The site on this J domain-containing protein from Pentapetalae poses a mixed chemical problem. Its largely helical surface places charged side chains beside aromatic and aliphatic ones, so an antibody must cover nonpolar patches while leaving the charges with partners or water.

Target sequence: MTEEEDGPPNKELYALLHISPEASDEEIRKAYRQWAQIYHPDKYQAPHMKDIATENFQRICEAYEILCDENKRQIYDIYGMEGLTSGLELGPNLNKAQEIKEELERLKRRKEEEKPLHI

Starting antibody Fv: VH: EVQLLESGGGLVQPGGSLRLSCAASGFTVDDKNMAWVRQAPGKGLEWVSRIYRGVDISHYADSVKGRFTISRDNSKNTLYLQMNSLRAEDTAVYYCAGEALFITSSGGSPLYRAAVHWGQGTLVTVSS VL: DIQMTQSPSSLSASVGDRVTITCRASQSYRNNLAWYQQKPGKAPKLLIYKVSNLYTGVPSRFSGSGSGTEFSLTISGLQPDDFATYYCQQNNVDRMTFGQGTKVEIK

A model of the two together, with the target as the first chain:
């Protein structure tokens, strides 16, 4: 597999919704509703178009699930999907971006220490 | 604590109509995908309809499409199923279900939904 | 349309047995496969999500495996509380599809 640099870090979900990473909650909700209507699979009859619309509808829904939740959004903004899938949880007192970054880097280092040595 | 309570079931003649309600507590019905799932007496589970979080977009099983309408009223925190042109094969216990989001690192897509919250069901009997 | 086929339709087993229920999907969708348990007169309960993840509070004697279109639920050391009907379910974007169910009865 090619080692690709992801596009701008932690912006893919905003790009799916065609909004700024600094979008307000209302802007996120509005974009979600607009794109969900556009990709509604029932608006497409041709099977290949329906498949494309269905996949995009899924992606729009997933973007909204993350961006509409303040805690998930904070993790996503800083660490992307990796932060969310690592099991990082924001407690009531862990609200600063720097503290989240430090915790994720601790988790990444722990995973690397668990890797087998190369040959 | 999340609770779902269905109501509005009963006996109805073929061709009749009923509206089922599902009162939710412990969460806002607009903040989850919500579904209706039915079970005919002695039979398995059959999905009926889903309405999506935050939008009035819905999908239906082919067996009910055009006859049933899922909706919600956010001011009452209640999910509805309007059932029209009822048939004998619509006889079932109807469950309201709420989907929860799971995030996992296991392969493929990291996001997963499953129906975690279920009501106890309401019986609809369609008979002459 | 997606079809979910479970086998067997029913089985009889004794307390302590290891039982395996299989589920075959006509189409794969992101391994979005769940297992539910249902007892008579009760609503279904989620056991396993995304093939192999135990839901909170589910005993470790339950396990799930599989990928693509073929999946299994295994109960290791069957207990009296496990006599129920089990359903697999694939959660697609535009529908939920349940298997027809497998009834596990005491022998």
């Amino acid at each position: 597999m090619t080692e690709e640099e992801d596009g701008p870090p932690n912006k893919e979900l905003y790009a799916l919704l065609h909004i700024s990473p600094e979008a307000s909650d209302e802007e996120i909700r509005k974009a979600y509703r607009q794109w969900a209507q556009i990709y509604h699979p029932d608006k497409y009859q041709a099977p290949h178009m329906k498949d494309i619309a269905t996949e995009n509808f899924q992606r729009i829904c997933e973007a909204y699930e993350i961006l509409c939740d303040e805690n998930k959004r904070q993790i996503y903004d800083i660490y992307g999907m990796e932060g969310l899938t690592s099991g990082l949880e924001l407690g009531p007192n862990l609200n600063k971006a720097q503290e989240i970054k430090e915790e994720l880097e601790r988790l990444k280092r722990r995973k690397e220490e668990e890797k087998p040595l190369h040959i | 604590e999340v609770q779902l309570l269905e109501s509005g079931g009963g006996l109805v003649q073929p061709g009749g109509s009923l509206r089922l309600s599902c009162a939710a507590s412990g969460f806002t019905v607009d903040d989850k995908n919500m579904a209706w799932v039915r079970q005919a007496p002695g039979k398995g589970l059959e999905w009926v309809s889903r309405i999506y979080r935050g939008v009035d977009i819905s999908h239906y099983a082919d067996s009910v499409k055009g006859r049933f309408t899922i909706s919600r009223d956010n001011s009452k925190n209640t999910l509805y199923l309007q059932m029209n042109s009822l048939r004998a094969e619509d006889t079932a216990v109807y469950y309201c279900a709420g989907e929860a989001l799971f995030i996992t690192s296991s392969g493929g897509s990291p996001l997963y939904r499953a129906a975690v919250h279920w009501g106890q069901g309401t019986l609809v009997t369609v008979s002459s | 349309d997606i079809q979910m086929t479970q086998s067997p339709s029913s089985l009889s087993a004794s307390v302590g047995d290891r039982v395996t229920i299989t589920c075959r999907a006509s189409q794969s969708y992101r391994n979005n496969l769940a297992w539910y348990q249902q007892k008579p007169g009760k609503a279904p309960k989620l056991l396993i999500y995304k093939v192999s993840n135990l839901y909170t509070g589910v005993p470790s004697r339950f396990s799930g495996s599989g990928s693509g279109t073929e999946f299994s639920l295994t109960i290791s050391g069957l207990q009296p509380d496990d006599f129920a009907t089990y359903y697999c379910q694939q959660n697609n974007v535009d529908r939920m599809t349940f298997g027809q169910g497998t009834k596990v009865e005491i022998k």

Numbering runs sequentially along each chain. All structures and outcomes here are computed, and no affinity is measured. Each design is compared with the parent, the best design so far.

At the start, heavy-chain CDR-H2 lies against target Tyr32, Arg33 and Phe57, CDR-H3 spans target Glu62 to Thr85, and the light chain meets the area around target Gln58.

## Design 1

Problem: What does heavy-chain Leu111Phe do in CDR-H3?

Solution: Predicted affinity increases. Leucine rests against target Glu62, while phenylalanine also reaches target Ile66 and Met81. Heavy-chain Ile103 gains contact with target Ile66, although heavy-chain Ser105 and Pro110 loosen from target Thr85. The larger ring probably covers nonpolar surface that leucine leaves open. This design becomes the parent.

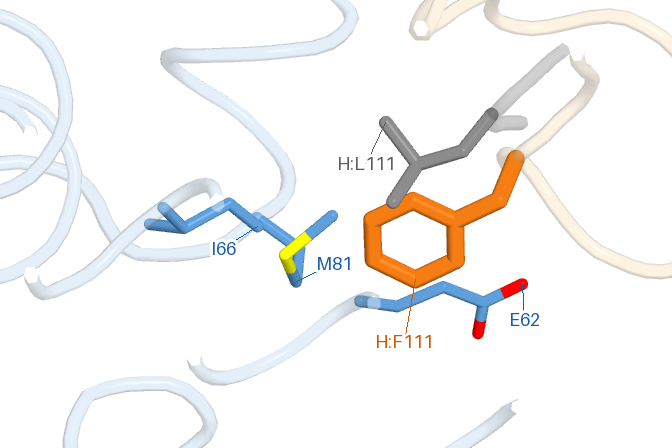
Heavy-chain Leu111Phe with target Glu62, Ile66 and Met81; close-ups show the old side chain in gray, the new in orange and target residues in blue. Here and below, any dashes link polar atoms that lie close in one sampled model; the discussion ignores those that don't recur across predictions.

## Design 2

Problem: How does heavy-chain Thr104Asn, in the same loop, fare?

Solution: The design ranks about level with the parent, which stays. Both small polar side chains only graze target Thr85, so the exchange seems to alter little.

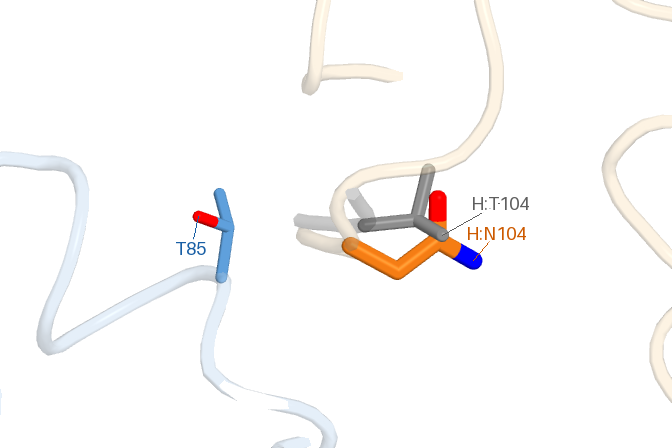
Heavy-chain Thr104Asn with target Thr85.

## Design 3

Problem: What follows from heavy-chain Gly54Tyr + Ile57Ser in CDR-H2?

Solution: The modelled interaction gets much weaker, and both substitutions are dropped. Glycine makes a backbone hydrogen bond to target Arg33; tyrosine hydrogen-bonds to target Arg29 and Arg33 and lies against Tyr64. Isoleucine covers target Ala36, Gln37, His40 and Phe57, of which serine retains only Phe57. Heavy-chain Arg53 also loses its backbone hydrogen bond to target Tyr32. Lost packing, a disturbed loop or both could outweigh the new contacts, but the pair cannot separate these causes.

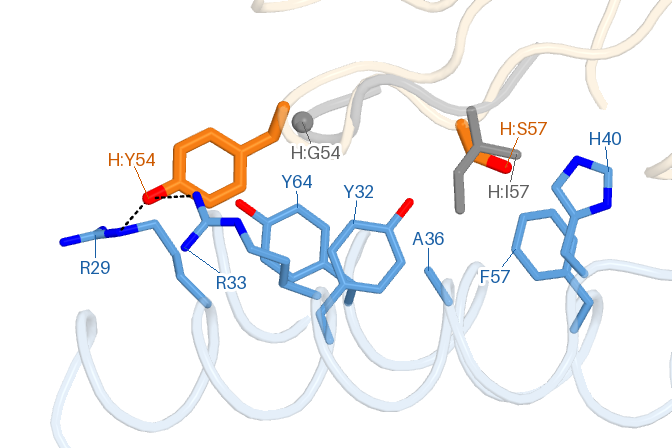
Heavy-chain Gly54Tyr + Ile57Ser with target Arg29, Tyr32, Arg33, Ala36, His40, Phe57 and Tyr64.

## Design 4

Problem: What is the effect of heavy-chain Leu101Ala in CDR-H3?

Solution: The substitution is predicted to be harmless, but it brings no gain and is not kept. Alanine still touches target Glu65, as leucine does, suggesting that leucine's extra carbons contribute little.

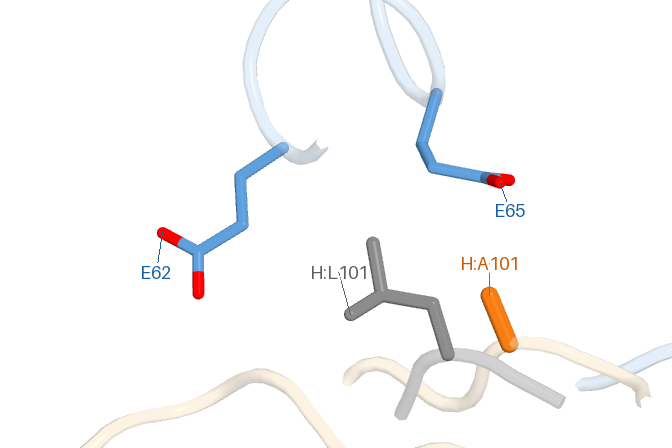
Heavy-chain Leu101Ala with target Glu62 and Glu65.

## Design 5

Problem: How does the CDR-H3 pair heavy-chain Phe102Leu + Thr104Ser compare?

Solution: Predicted affinity is essentially unchanged, so the parent stands. Neither phenylalanine nor leucine at 102 holds a steady target contact, and serine, like threonine, merely brushes target Thr85. Both positions appear peripheral.

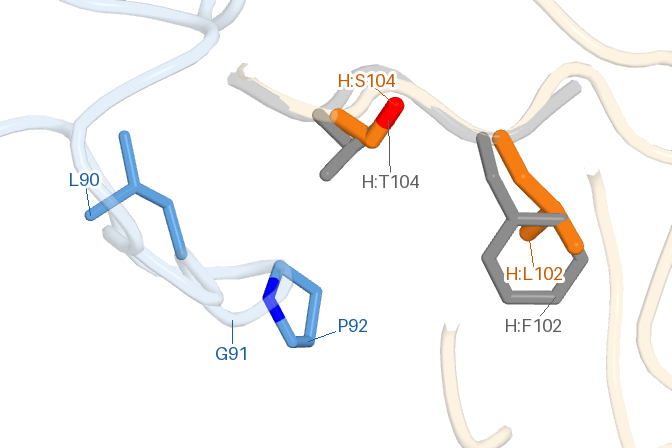
Heavy-chain Phe102Leu + Thr104Ser with target Leu90, Gly91 and Pro92.

## Design 6

Problem: What happens when light-chain Arg30Leu removes a charge from CDR-L1?

Solution: The modelled interaction stays about as strong, and the parent is retained. Arginine forms salt bridges with target Glu55 and Glu62, whereas leucine finds no lasting contact. The bridges may be worth little because water competes well for surface charges.

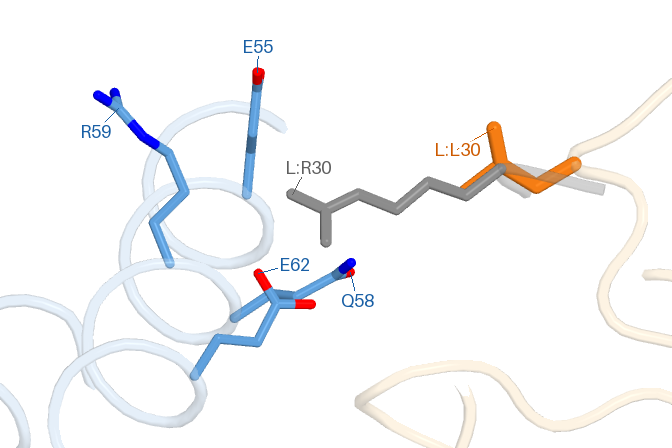
Light-chain Arg30Leu with target Glu55, Gln58, Arg59 and Glu62.

## Design 7

Problem: And light-chain Arg30Lys, which keeps the charge?

Solution: It too ranks about the same and is set aside. Lysine keeps the bridge to target Glu55 and loses the one to Glu62. With arginine, lysine and leucine performing alike, charge here seems dispensable.

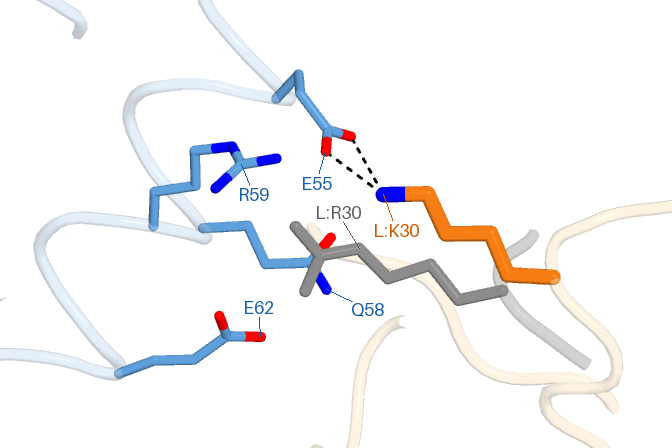
Light-chain Arg30Lys with target Glu55, Gln58, Arg59 and Glu62.

## Design 8

Problem: What does heavy-chain Gly54Trp do on its own in CDR-H2?

Solution: It is predicted to impair binding severely and is discarded. Tryptophan preserves the backbone hydrogen bond to target Arg33 and adds packing against target Arg29, Tyr32 and Tyr64, so these contacts do not explain the loss. Glycine may permit a backbone shape or close approach that large rings strain, which would also fit the tyrosine in Design 3.

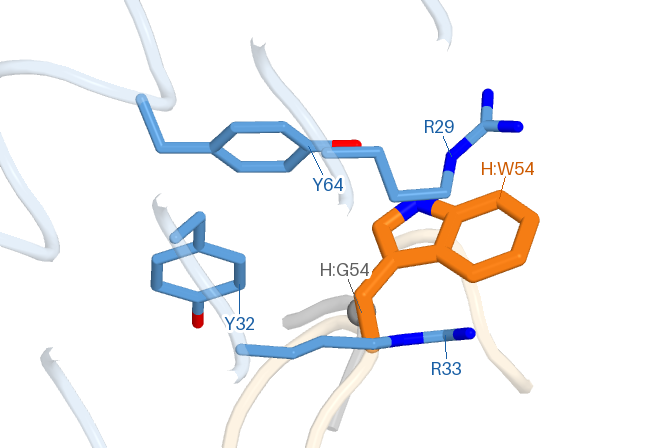
Heavy-chain Gly54Trp with target Arg29, Tyr32, Arg33 and Tyr64.

## Design 9

Problem: What comes of heavy-chain Phe102Leu + Phe111Thr in CDR-H3?

Solution: Predicted affinity decreases, and the parent stays. Threonine hydrogen-bonds to target Glu62 but gives up the ring's packing on Glu62, Ile66 and Met81. Heavy-chain Ile103 also slips off target Ile66 and Leu84. Position 102 still has no stable contact, and its leucine is tolerated in Design 5, so the lost ring at 111 is the likelier cause, though it is not tested alone.

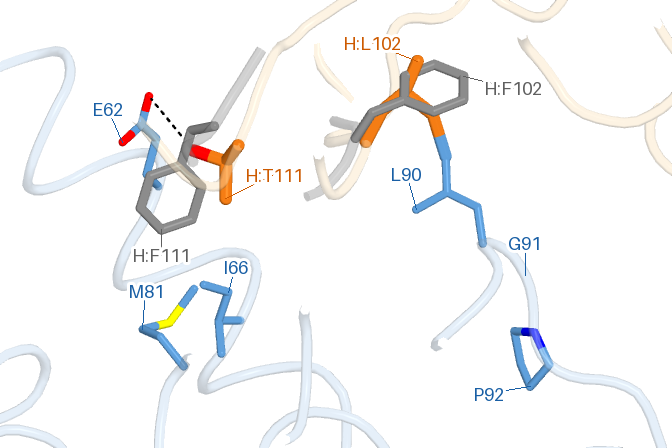
Heavy-chain Phe102Leu + Phe111Thr with target Glu62, Ile66, Met81, Leu90, Gly91 and Pro92.

## Design 10

Problem: How does CDR-H3 respond to heavy-chain Leu101Phe?

Solution: The modelled interaction gets stronger. Phenylalanine keeps leucine's contact with target Glu65 and extends to Glu62, while heavy-chain Arg53 loses its packing against target Glu65. Since alanine and leucine perform alike, the benefit plausibly comes from a broad, flat ring lying over the glutamates' carbon segments. This design is the new parent.

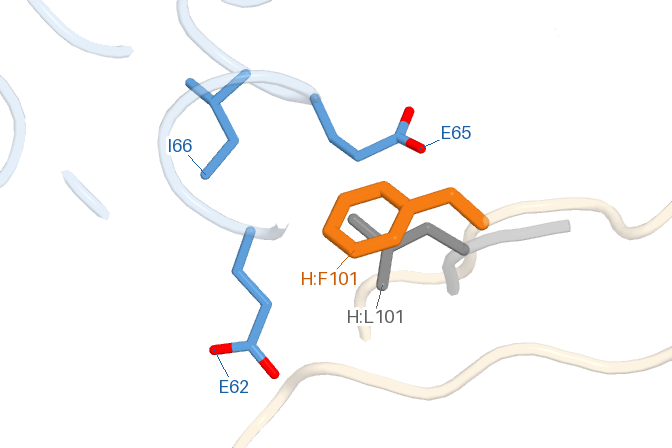
Heavy-chain Leu101Phe with target Glu62, Glu65 and Ile66.

## Design 11

Problem: Does light-chain Thr56Val in CDR-L2 make a difference?

Solution: It is predicted to be neutral and is left behind. Threonine has no consistent target contact, and valine, similar in shape but nonpolar, only skims target Asn93.

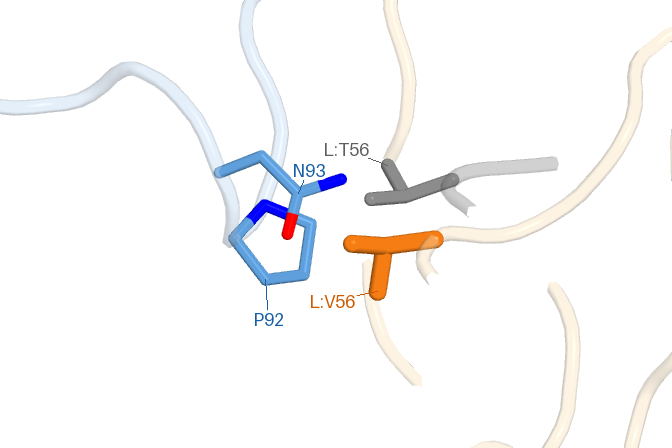
Light-chain Thr56Val with target Pro92 and Asn93.

## Design 12

Problem: What results when light-chain Tyr29Phe removes a hydroxyl from CDR-L1?

Solution: Predicted affinity holds roughly steady, as does the parent. Tyrosine's hydrogen bond to target Gln58 disappears with nothing in its place, and light-chain Arg30 loses its bridge to target Glu62. These polar links apparently contribute little.

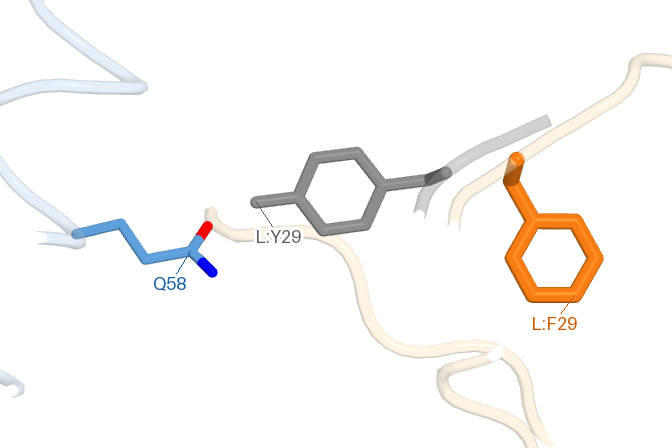
Light-chain Tyr29Phe with target Gln58.

## Design 13

Problem: How does heavy-chain Ser105Gln in CDR-H3 rank?

Solution: It ranks alongside the parent and is not adopted. Serine grazes target Thr85, and the longer glutamine also brushes Ser86, probably too lightly to matter.

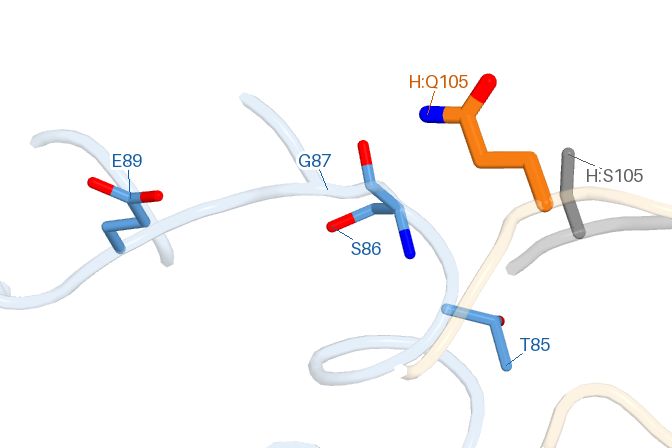
Heavy-chain Ser105Gln with target Thr85, Ser86, Gly87 and Glu89.

## Design 14

Problem: What is the effect of heavy-chain Asn33His + light-chain Tyr29Arg, in CDR-H1 and CDR-L1?

Solution: The pair is predicted to improve binding and is kept. Histidine lightly touches target Tyr32 and Cys61, where asparagine has no steady contact. Arginine gives up tyrosine's hydrogen bond to target Gln58 and finds no regular partner.

Elsewhere, heavy-chain Arg53 regains packing on target Glu65, heavy-chain Val55 meets target Ala36, and heavy-chain Ser58 makes a backbone hydrogen bond to target His40, while light-chain Val93 leaves target Thr54. A better-seated CDR-H2 may explain the gain, but neither substitution can be credited individually.

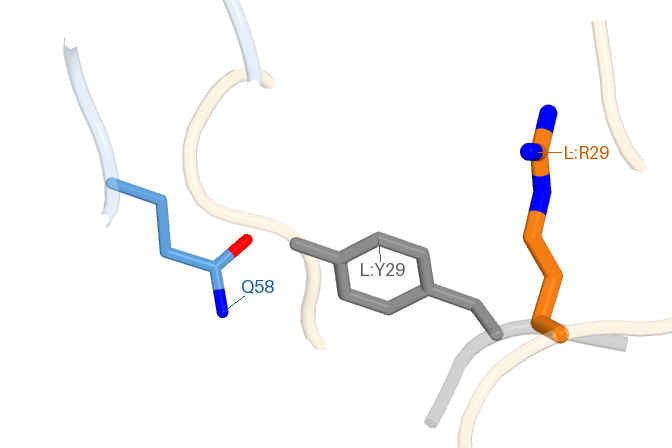
Light-chain Tyr29Arg with target Gln58.

## What the target wants

Design 14 is the best overall and ranks far better than the start, with a confidently predicted interface. It carries heavy-chain Asn33His + Leu101Phe + Leu111Phe and light-chain Tyr29Arg.

Final sequence: VH: EVQLLESGGGLVQPGGSLRLSCAASGFTVDDKHMAWVRQAPGKGLEWVSRIYRGVDISHYADSVKGRFTISRDNSKNTLYLQMNSLRAEDTAVYYCAGEAFFITSSGGSPFYRAAVHWGQGTLVTVSS VL: DIQMTQSPSSLSASVGDRVTITCRASQSRRNNLAWYQQKPGKAPKLLIYKVSNLYTGVPSRFSGSGSGTEFSLTISGLQPDDFATYYCQQNNVDRMTFGQGTKVEIK

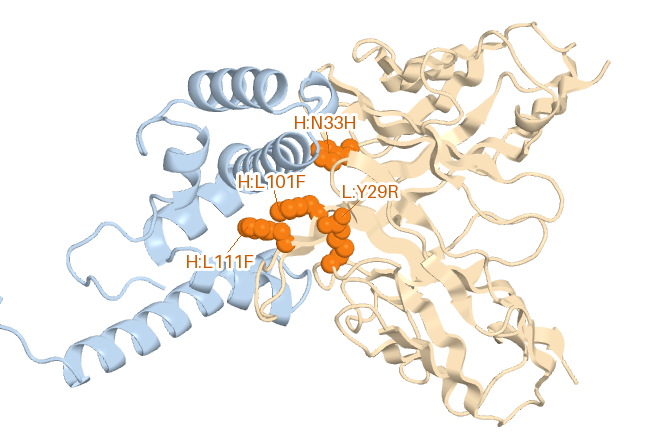
The final complex, with the target pale blue, the antibody pale orange and side chains that differ from the start as orange spheres.

The predictions favor aromatic rings at heavy-chain 101 and 111, covering target Glu62, Glu65, Ile66 and Met81, with heavy-chain Ile103 against target Ile66, Lys72, Leu84 and Thr85. In CDR-H2 they favor glycine at 54, amid the packing of heavy-chain Tyr52, Val55 and Ile57 along the target's Tyr32 to Phe57 face. Heavy-chain Arg53 and Arg113 supply salt bridges to target Glu65, though neither is varied. Heavy-chain His33 and light-chain Arg29 are supported only as a pair.

Heavy-chain 102, 104 and 105 and light-chain 30 and 56 tolerate the substitutions tried. The predictions argue against bulky rings at heavy-chain 54 and, less certainly, against small polar residues at heavy-chain 57 or 111.